# Reading a nanobody interface with Lgg-1, edit by edit

A leucine on a helix of Lgg-1 lies amid the contacts of this binding site, with side chains from the nanobody's CDR1 and CDR3 loops converging on it. Lgg-1, our target, is an autophagy protein of the Atg8 family.

Target sequence: MKWVYKEENNFEKRKAEGDKIRRKYPDRIPVIVEKAPKSRLRDLDKKKYLVPSDLTVGQFYFLIRKRIHLRPEDALFFFVNNVIPQTMTTMGQLYQDHHEEDLFLYIAYSDESVYGA

Starting nanobody: EVQLVESGGGVVQPGGSLRLSCAASGFTFSELLLYWYRQAAGIERELIAAIDDDGSTFYVDSVKGRFTISRDNSENTMYLQMNSLRAEDTGLYYCATITLTDDGHVERYWGQGTLVTVSS

Predicted structure:
């Protein structure tokens, strides 16, 4: 995945921002959300999100669907490290398992159930 | 000030029914994503049902077929119809909503909870 957030912000800047967020909001999860490269979905107007640790993947999924203006019949899939996370997993658990060294959790979204294909 | 207030809890025998209500104020209700959670003693709150702004619903397996979530936008109220109640359904029931701000913050709001006790 080519992350725009990483292209626009070097590692030192991202790590400093991640550290700041985690100190100021210990119960919140900093998340970068970007469209997968081959997806035909709309891009989000904002990449950086701050979410409650107990928010489920399914709950965040609905919020993102609404933000990109999807109809109920339109497909949306999340990918973390190229794998679709389970709907009932909390963002806190996902962060614990998959956060990057800059202290952000990275989520790609797509209209297809196979990442990068 | 935004507020969620649950009502309708009580004591009921196994196999019985209850209808919970969640009144919302200070929100644009028709736009809300609405949830019911329950909390048994000594256990973390668990999501049991959800209804989005277009009326689409979700249920966890343990309540599917027995519970029905609904909303009435004209009364700013969400409901949970609980049928075929079991002792394991005993707990504190919360309504909740989640909003996404323009700056990317997700905020969660809770009611105070209403107690449901299923016992003979």
């Amino acid at each position: 995945m080519k992350w725009v957030y990483k292209e626009e912000n070097n590692f030192e800047k991202r790590k400093a921002e991640g550290d700041k967020i985690r100190r100021k909001y210990p119960d919140r999860i900093p998340v970068i959300v970007e469209k997968a490269p081959k997806s035909r979905l709309r891009d989000l107007d904002k990449k950086k999100y701050l979410v409650p640790s107990d928010l489920t993947v399914g709950q965040f999924y609905f919020l993102i669907r609404k933000r990109i203006h999807l109809r109920p019949e339109d497909a949306l899939f999340f990918f973390v490290n190229n794998v679709i996370p389970q709907t009932m997993t909390t963002m806190g658990q996902l962060y614990q398992d998959h956060h990057e060294e800059d202290l952000f959790l990275y989520i790609a979204y797509s209209d297809e159930s196979v990442y990068g294909a | 000030e935004v507020q969620l207030v649950e009502s309708g809890g009580g004591v009921v025998q196994p196999g019985g029914s209850l209808r919970l209500s969640c009144a919302a104020s200070g929100f644009t209700f028709s736009e809300l994503l609405l949830y019911w959670y329950r909390q048994a003693a000594g256990i973390e709150r668990e999501l049991i049902a959800a209804i989005d702004d277009d009326g689409s619903t979700f249920y966890v397996d343990s309540v599917k077929g027995r519970f029905t979530i609904s909303r009435d936008n004209s009364e700013n109220t969400m409901y949970l119809q609980m049928n075929s109640l079991r002792a394991e359904d005993t707990g504190l029931y919360y309504c909740a909503t989640i909003t996404l701000t323009d700056d990317g913050h997700v905020e969660r709001y809770w009611g105070q909870g209403t107690l449901v006790t299923v016992s003979s």

All structures here are predicted, and every outcome comes from comparing computed interface scores, not from measurement. Numbering runs sequentially along each chain, without an antibody scheme.

At the start, the binder's CDR3 pairs its backbone with the target strand at Leu50 and reaches that helical leucine, Leu63. CDR1 and CDR2 meet the same helix around Gln59, Phe62 and Lys66.

## L100E

What happens when Leu100, in CDR3, becomes glutamate?

Result: The variant is predicted to bind far more weakly, and the starting design stays. Leu100 rests against the target's Tyr49, Leu63 and Arg67, with a backbone hydrogen bond to Arg67. With glutamate, the binder cannot be placed reliably, so we have no new contacts to read. Burying a carboxylate here probably costs more than the nearby arginine can repay.

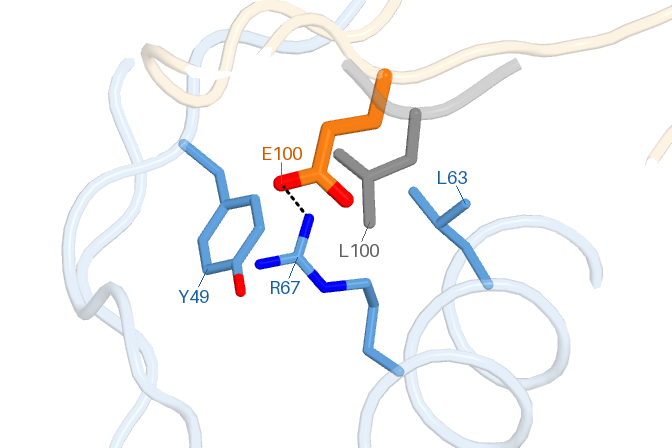
L100E beside target Tyr49, Leu63 and Arg67, with the old side chain gray, the new one orange and target residues blue. In every panel, a dashed line is a polar contact in that particular model; the discussion ignores those that don't recur across predictions.

## L100K and R108L

How does CDR3 fare with lysine at 100 and leucine at 108?

Result: By the score, this pair is far inferior to the start and is dropped. It replaces both the nonpolar Leu100 and Arg108, which touches target Leu55, forms a salt bridge with target Asp54 and hydrogen-bonds to target Gln59. No trustworthy arrangement of the complex emerges, and either edit could be responsible.

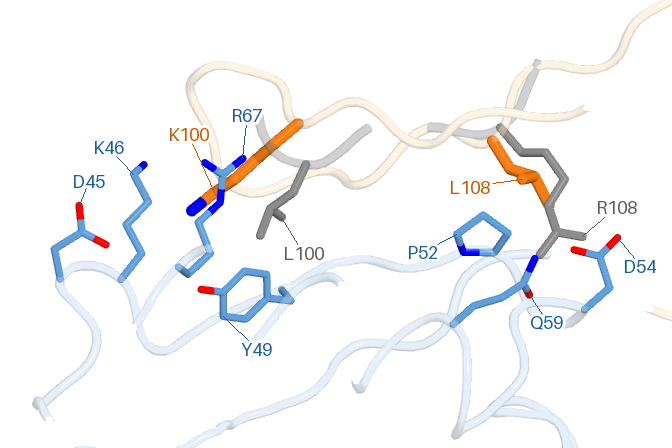
L100K and R108L with target Asp45, Lys46, Tyr49, Pro52, Asp54, Gln59 and Arg67.

## D54Y

Suppose the binder's own Asp54, in CDR2, becomes tyrosine: what would you expect?

Result: D54Y is expected to enhance affinity and is carried forward. The aspartate only grazes target Pro72, whereas tyrosine lies against it. Aromatic rings pair well with proline rings, which plausibly outweighs the losses elsewhere: Leu100 leaves target Leu63, and Arg108 gives up its hydrogen bond to target Gln59.

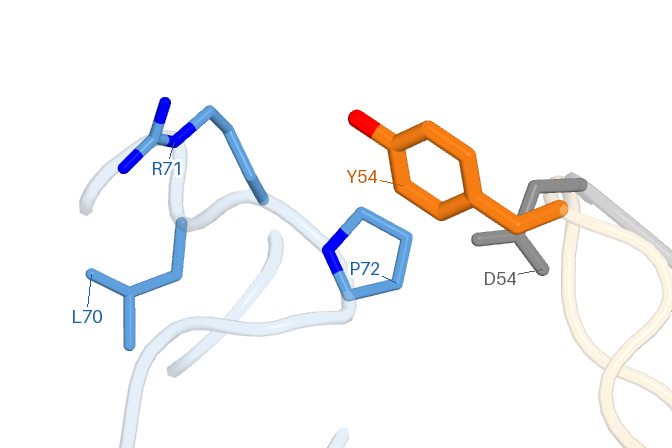
D54Y near target Leu70, Arg71 and Pro72.

## D52P and V106A

What follows from proline at 52 in CDR2, together with alanine at 106 in CDR3?

Result: The variant is superior by the score and becomes the best design so far. Asp52 hardly reaches target Phe62, while proline settles on its ring. Alanine gives up valine's contacts with the target's Pro52, Leu55 and Leu63, but still touches Val51 and keeps the backbone hydrogen bonds to Arg28 and Leu50.

Elsewhere, Tyr54 gains a hydrogen bond to the backbone of target Leu70, and Leu100 regains target Leu63. A nonpolar partner for Phe62 is an appealing explanation, but we cannot separate the edits.

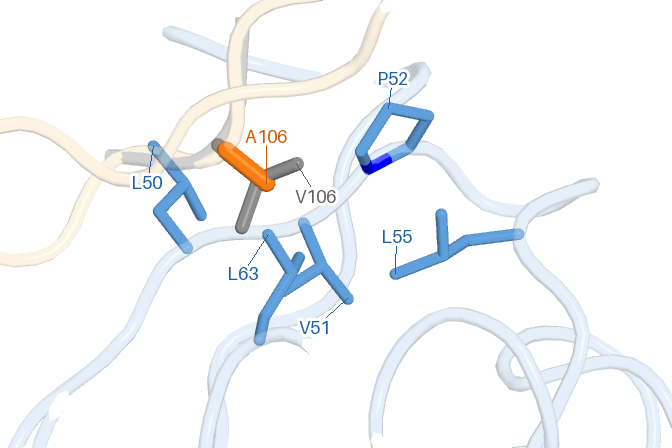
V106A with target Leu50, Val51, Pro52, Leu55 and Leu63.

## Y54F

Does it matter if Tyr54 in CDR2 loses its hydroxyl and becomes phenylalanine?

Result: The edit is predicted to be harmless but brings no gain, so tyrosine stays. Phenylalanine loses the hydrogen bond to target Leu70 and the contact with target Arg71, yet still covers Pro72. This suggests that the ring supplies most of the benefit.

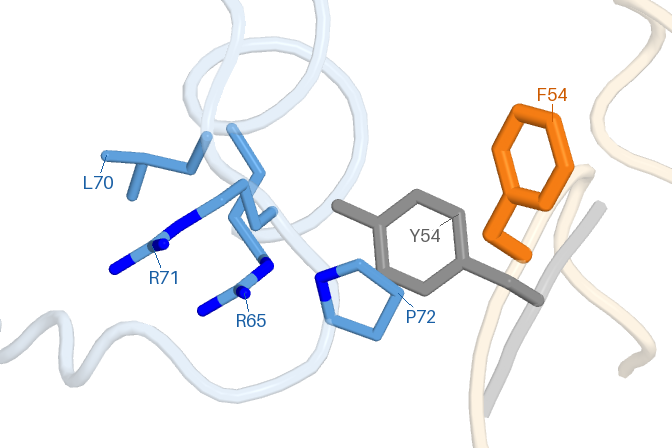
Y54F among target Arg65, Leu70, Arg71 and Pro72.

## D53L and L100H

What if CDR2 takes leucine at 53 while CDR3 takes histidine at 100?

Result: Much weaker binding is predicted, and neither edit is kept. Leucine cannot reproduce the salt bridge from Asp53 to target Lys66, and histidine brings a polar ring to the position facing target Tyr49 and Leu63. Both changes could hurt, but the modelled complex is too uncertain to show new contacts.

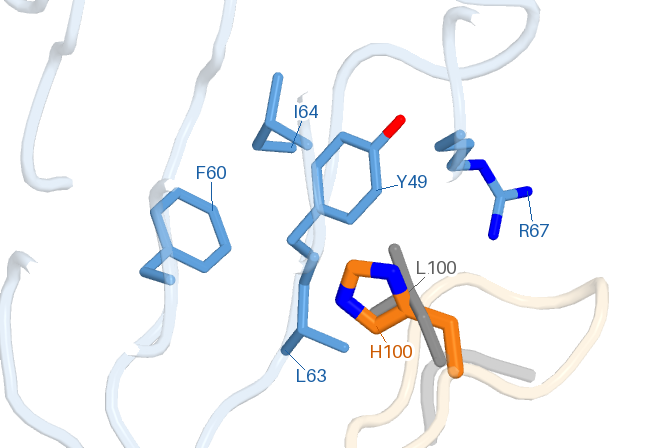
L100H with target Tyr49, Phe60, Leu63, Ile64 and Arg67.

## Y35R

How does arginine compare with Tyr35 in CDR1?

Result: It is expected to reduce affinity sharply, so tyrosine remains. The ring lies against target Gln59, and arginine hydrogen-bonds to that residue instead. Some new packing appears nearby, but hydrogen bonds vanish from binder Tyr37 to target Gln59, from Glu31 to target Lys66 and from Tyr54 to target Leu70. A flexible, charged chain seems to unsettle an arrangement that a flat ring supports.

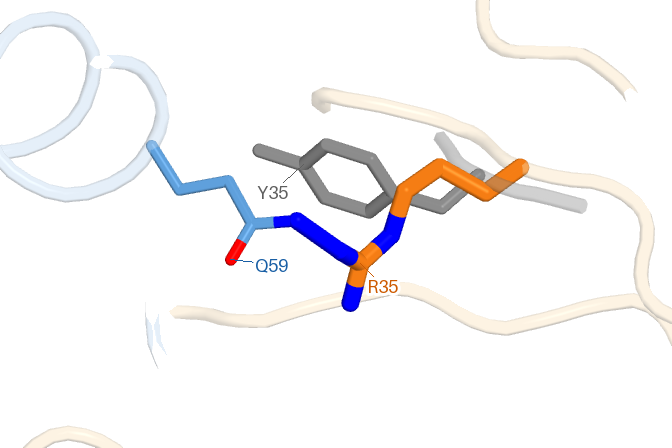
Y35R next to target Gln59.

## L100V

And if Leu100 in CDR3 is shortened to valine?

Result: The variant is inferior by the score and is set aside. Valine touches the same target residues, Tyr49, Leu63 and Arg67, and binder His105 picks up target Tyr25. However, the binder's Thr101 and Asp102 lose the backbone hydrogen bonds they make to Arg67 in the best design so far. Valine branches close to the backbone and may shift the loop, so being nonpolar appears insufficient.

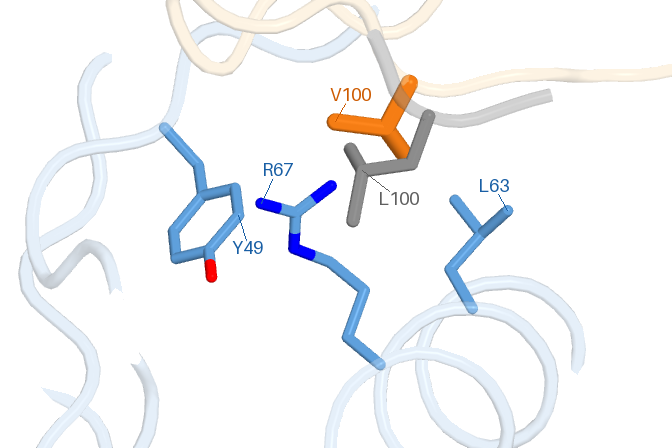
L100V against target Tyr49, Leu63 and Arg67.

## I98L and R108H

Where do leucine at 98 and histidine at 108, both in CDR3, leave us?

Result: Together they are predicted to be harmful and are not adopted. Ile98 touches the target's Leu55, Gln59 and Leu63, whereas leucine misses Leu63. Histidine rests on target Pro52 but lacks arginine's salt bridge to target Asp54. The lost packing, the lost charge pair or both may explain the decline.

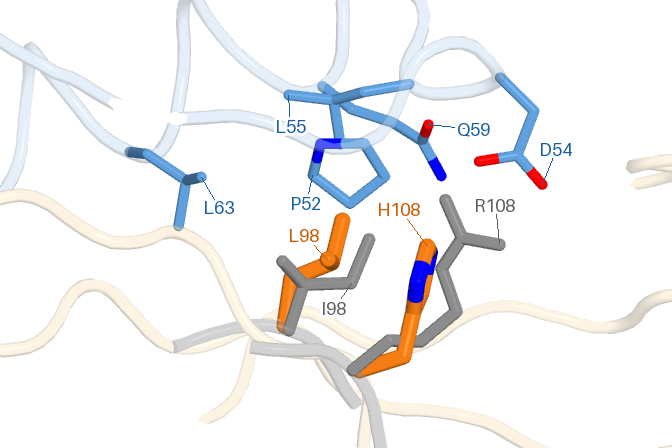
I98L and R108H with target Pro52, Asp54, Leu55, Gln59 and Leu63.

## D103E

What does lengthening Asp103 in CDR3 to glutamate do?

Result: Predicted affinity is essentially unchanged, and aspartate stays. Either acid merely brushes the target's Lys46 and Lys48. The charges are complementary, but the extra reach produces no firm contact.

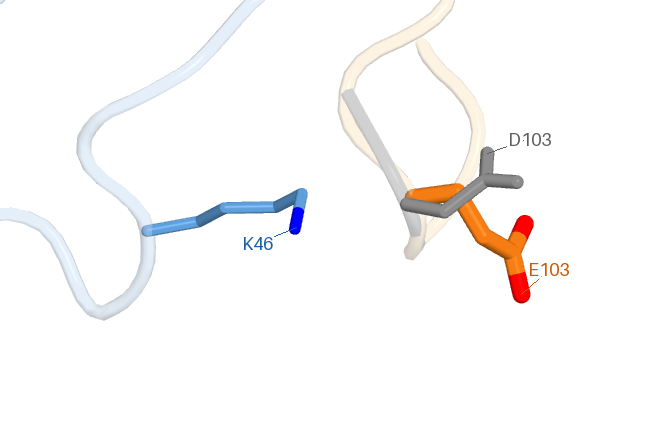
D103E near target Lys46.

## Y35F

What about phenylalanine in place of Tyr35 in CDR1?

Result: The score puts this variant about level with the best design so far, which keeps tyrosine. Both rings lie against target Gln59. Taken with Y35R, this suggests that the aromatic face matters and the hydroxyl is optional.

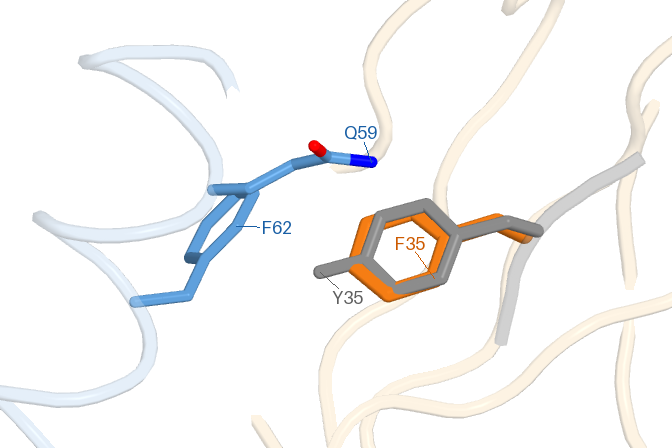
Y35F beside target Gln59 and Phe62.

## L33D

What do you expect when Leu33 in CDR1 becomes aspartate?

Result: This variant is predicted to bind more tightly and is now the best design so far. Leucine touches the target's Phe62, Leu63 and Lys66. Aspartate keeps Phe62, lets go of Leu63 and forms a salt bridge with Lys66, joining binder Asp53 at that lysine. The charge pairing apparently outweighs both the lost packing and the loss of Tyr54's hydrogen bond to target Leu70.

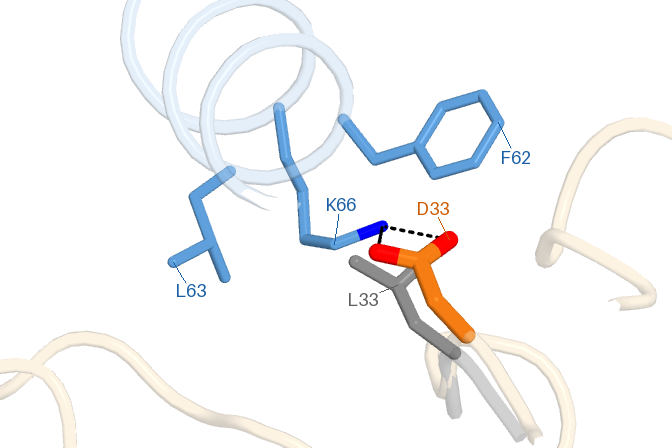
L33D with target Phe62, Leu63 and Lys66.

## Y54P and G104P

How does the binder respond to prolines at 54 in CDR2 and 104 in CDR3?

Result: The pair is expected to reduce affinity and is left behind. At 54, proline has no lasting target contact, so the packing against Pro72 goes. At 104, it preserves glycine's backbone bond with target Leu50 and adds contacts with the target's Lys46, Tyr49 and Arg67.

Meanwhile, binder Asp53 loses its salt bridge to target Lys66, and Asp102 switches its backbone hydrogen bond from target Arg67 to Lys46. The CDR2 losses may dominate, but neither proline is tested alone.

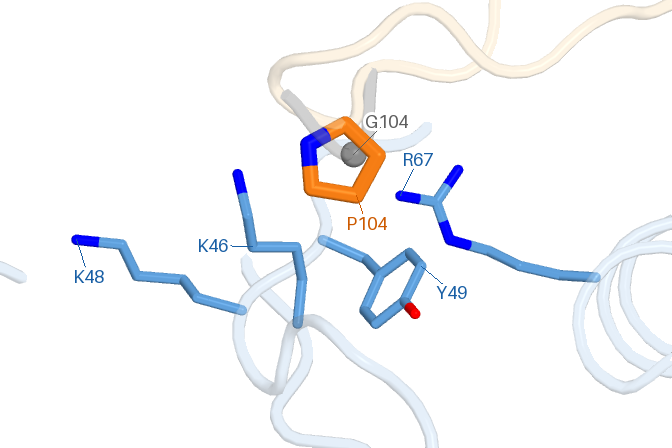
G104P among target Lys46, Lys48, Tyr49 and Arg67.

## F58M

Does anything change when Phe58 in CDR2 becomes methionine?

Result: The swap is predicted to be neutral, and phenylalanine is retained. Both side chains lean on target Met88, so this spot seems to accept a flexible nonpolar chain as readily as a ring.

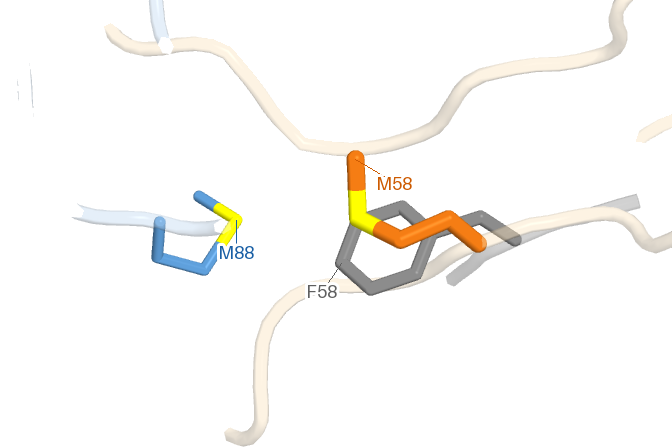
F58M next to target Met88.

## L100P

What does proline do in place of Leu100 in CDR3?

Result: It is predicted to be very harmful, so leucine stays. Proline keeps target Leu63 but loses Tyr49 and Arg67, and binder Ala106 comes away from target Val51. Its compact ring probably cannot span the patch, and its restricted backbone may distort the loop.

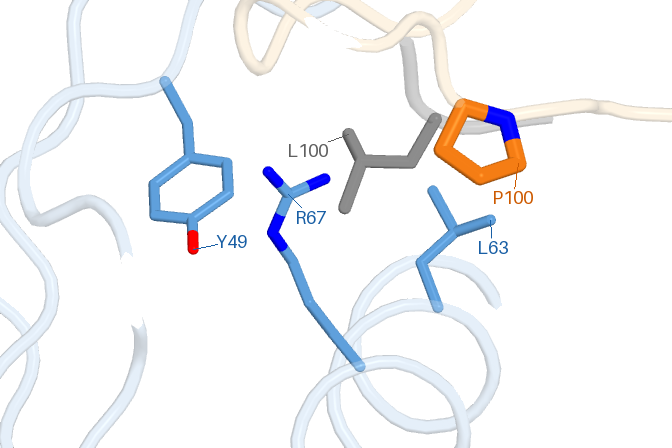
L100P with target Tyr49, Leu63 and Arg67.

## D33T and T101S

What comes of threonine at 33 in CDR1 with serine at 101 in CDR3?

Result: Weaker binding is predicted, and neither edit is retained. Threonine still touches target Phe62 but cannot form the salt bridge with Lys66. Serine preserves the backbone bond to target Arg67, and Arg108 regains its hydrogen bond to target Gln59. The missing charge is the likelier cause, in keeping with L33D, though serine may contribute.

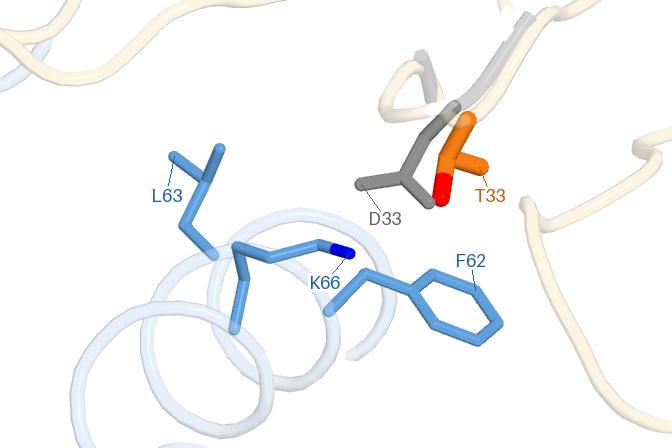
D33T beside target Phe62, Leu63 and Lys66.

## What does Lgg-1 want from a binder?

The best design overall carries L33D, D52P, D54Y and V106A, and is far superior to the start by the score, with a confidently modelled interface.

Final sequence: EVQLVESGGGVVQPGGSLRLSCAASGFTFSELDLYWYRQAAGIERELIAAIPDYGSTFYVDSVKGRFTISRDNSENTMYLQMNSLRAEDTGLYYCATITLTDDGHAERYWGQGTLVTVSS

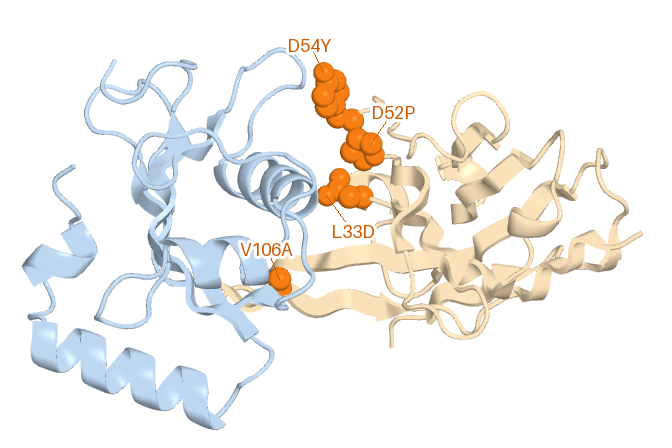
The whole final complex, with the target pale blue, the binder pale orange and side chains that differ from the start as orange spheres.

In CDR3, the predictions favor leucine at 100, spanning the target's Tyr49, Leu63 and Arg67. Around it, they favor a loop that keeps its backbone hydrogen bonds, from 101 and 102 to target Arg67 and from 104 and 106 to target Leu50, for which alanine at 106 suffices. Ile98 against the target helix and Arg108 paired with target Asp54 also look worth keeping, although that evidence comes from combined edits.

In CDR1 and CDR2, the predictions favor acids at 33 and 53 facing target Lys66, and aromatic rings at 35 and 54 against target Gln59 and Pro72, respectively. Proline at 52 fits against target Phe62, though its own contribution is unresolved. Position 58 accepts phenylalanine or methionine, and 103 accepts either acid.

The changes to avoid, by these predictions, are a charged, shortened or rigid residue at binder position 100, arginine at 35, and edits that take acidic partners away from target Lys66.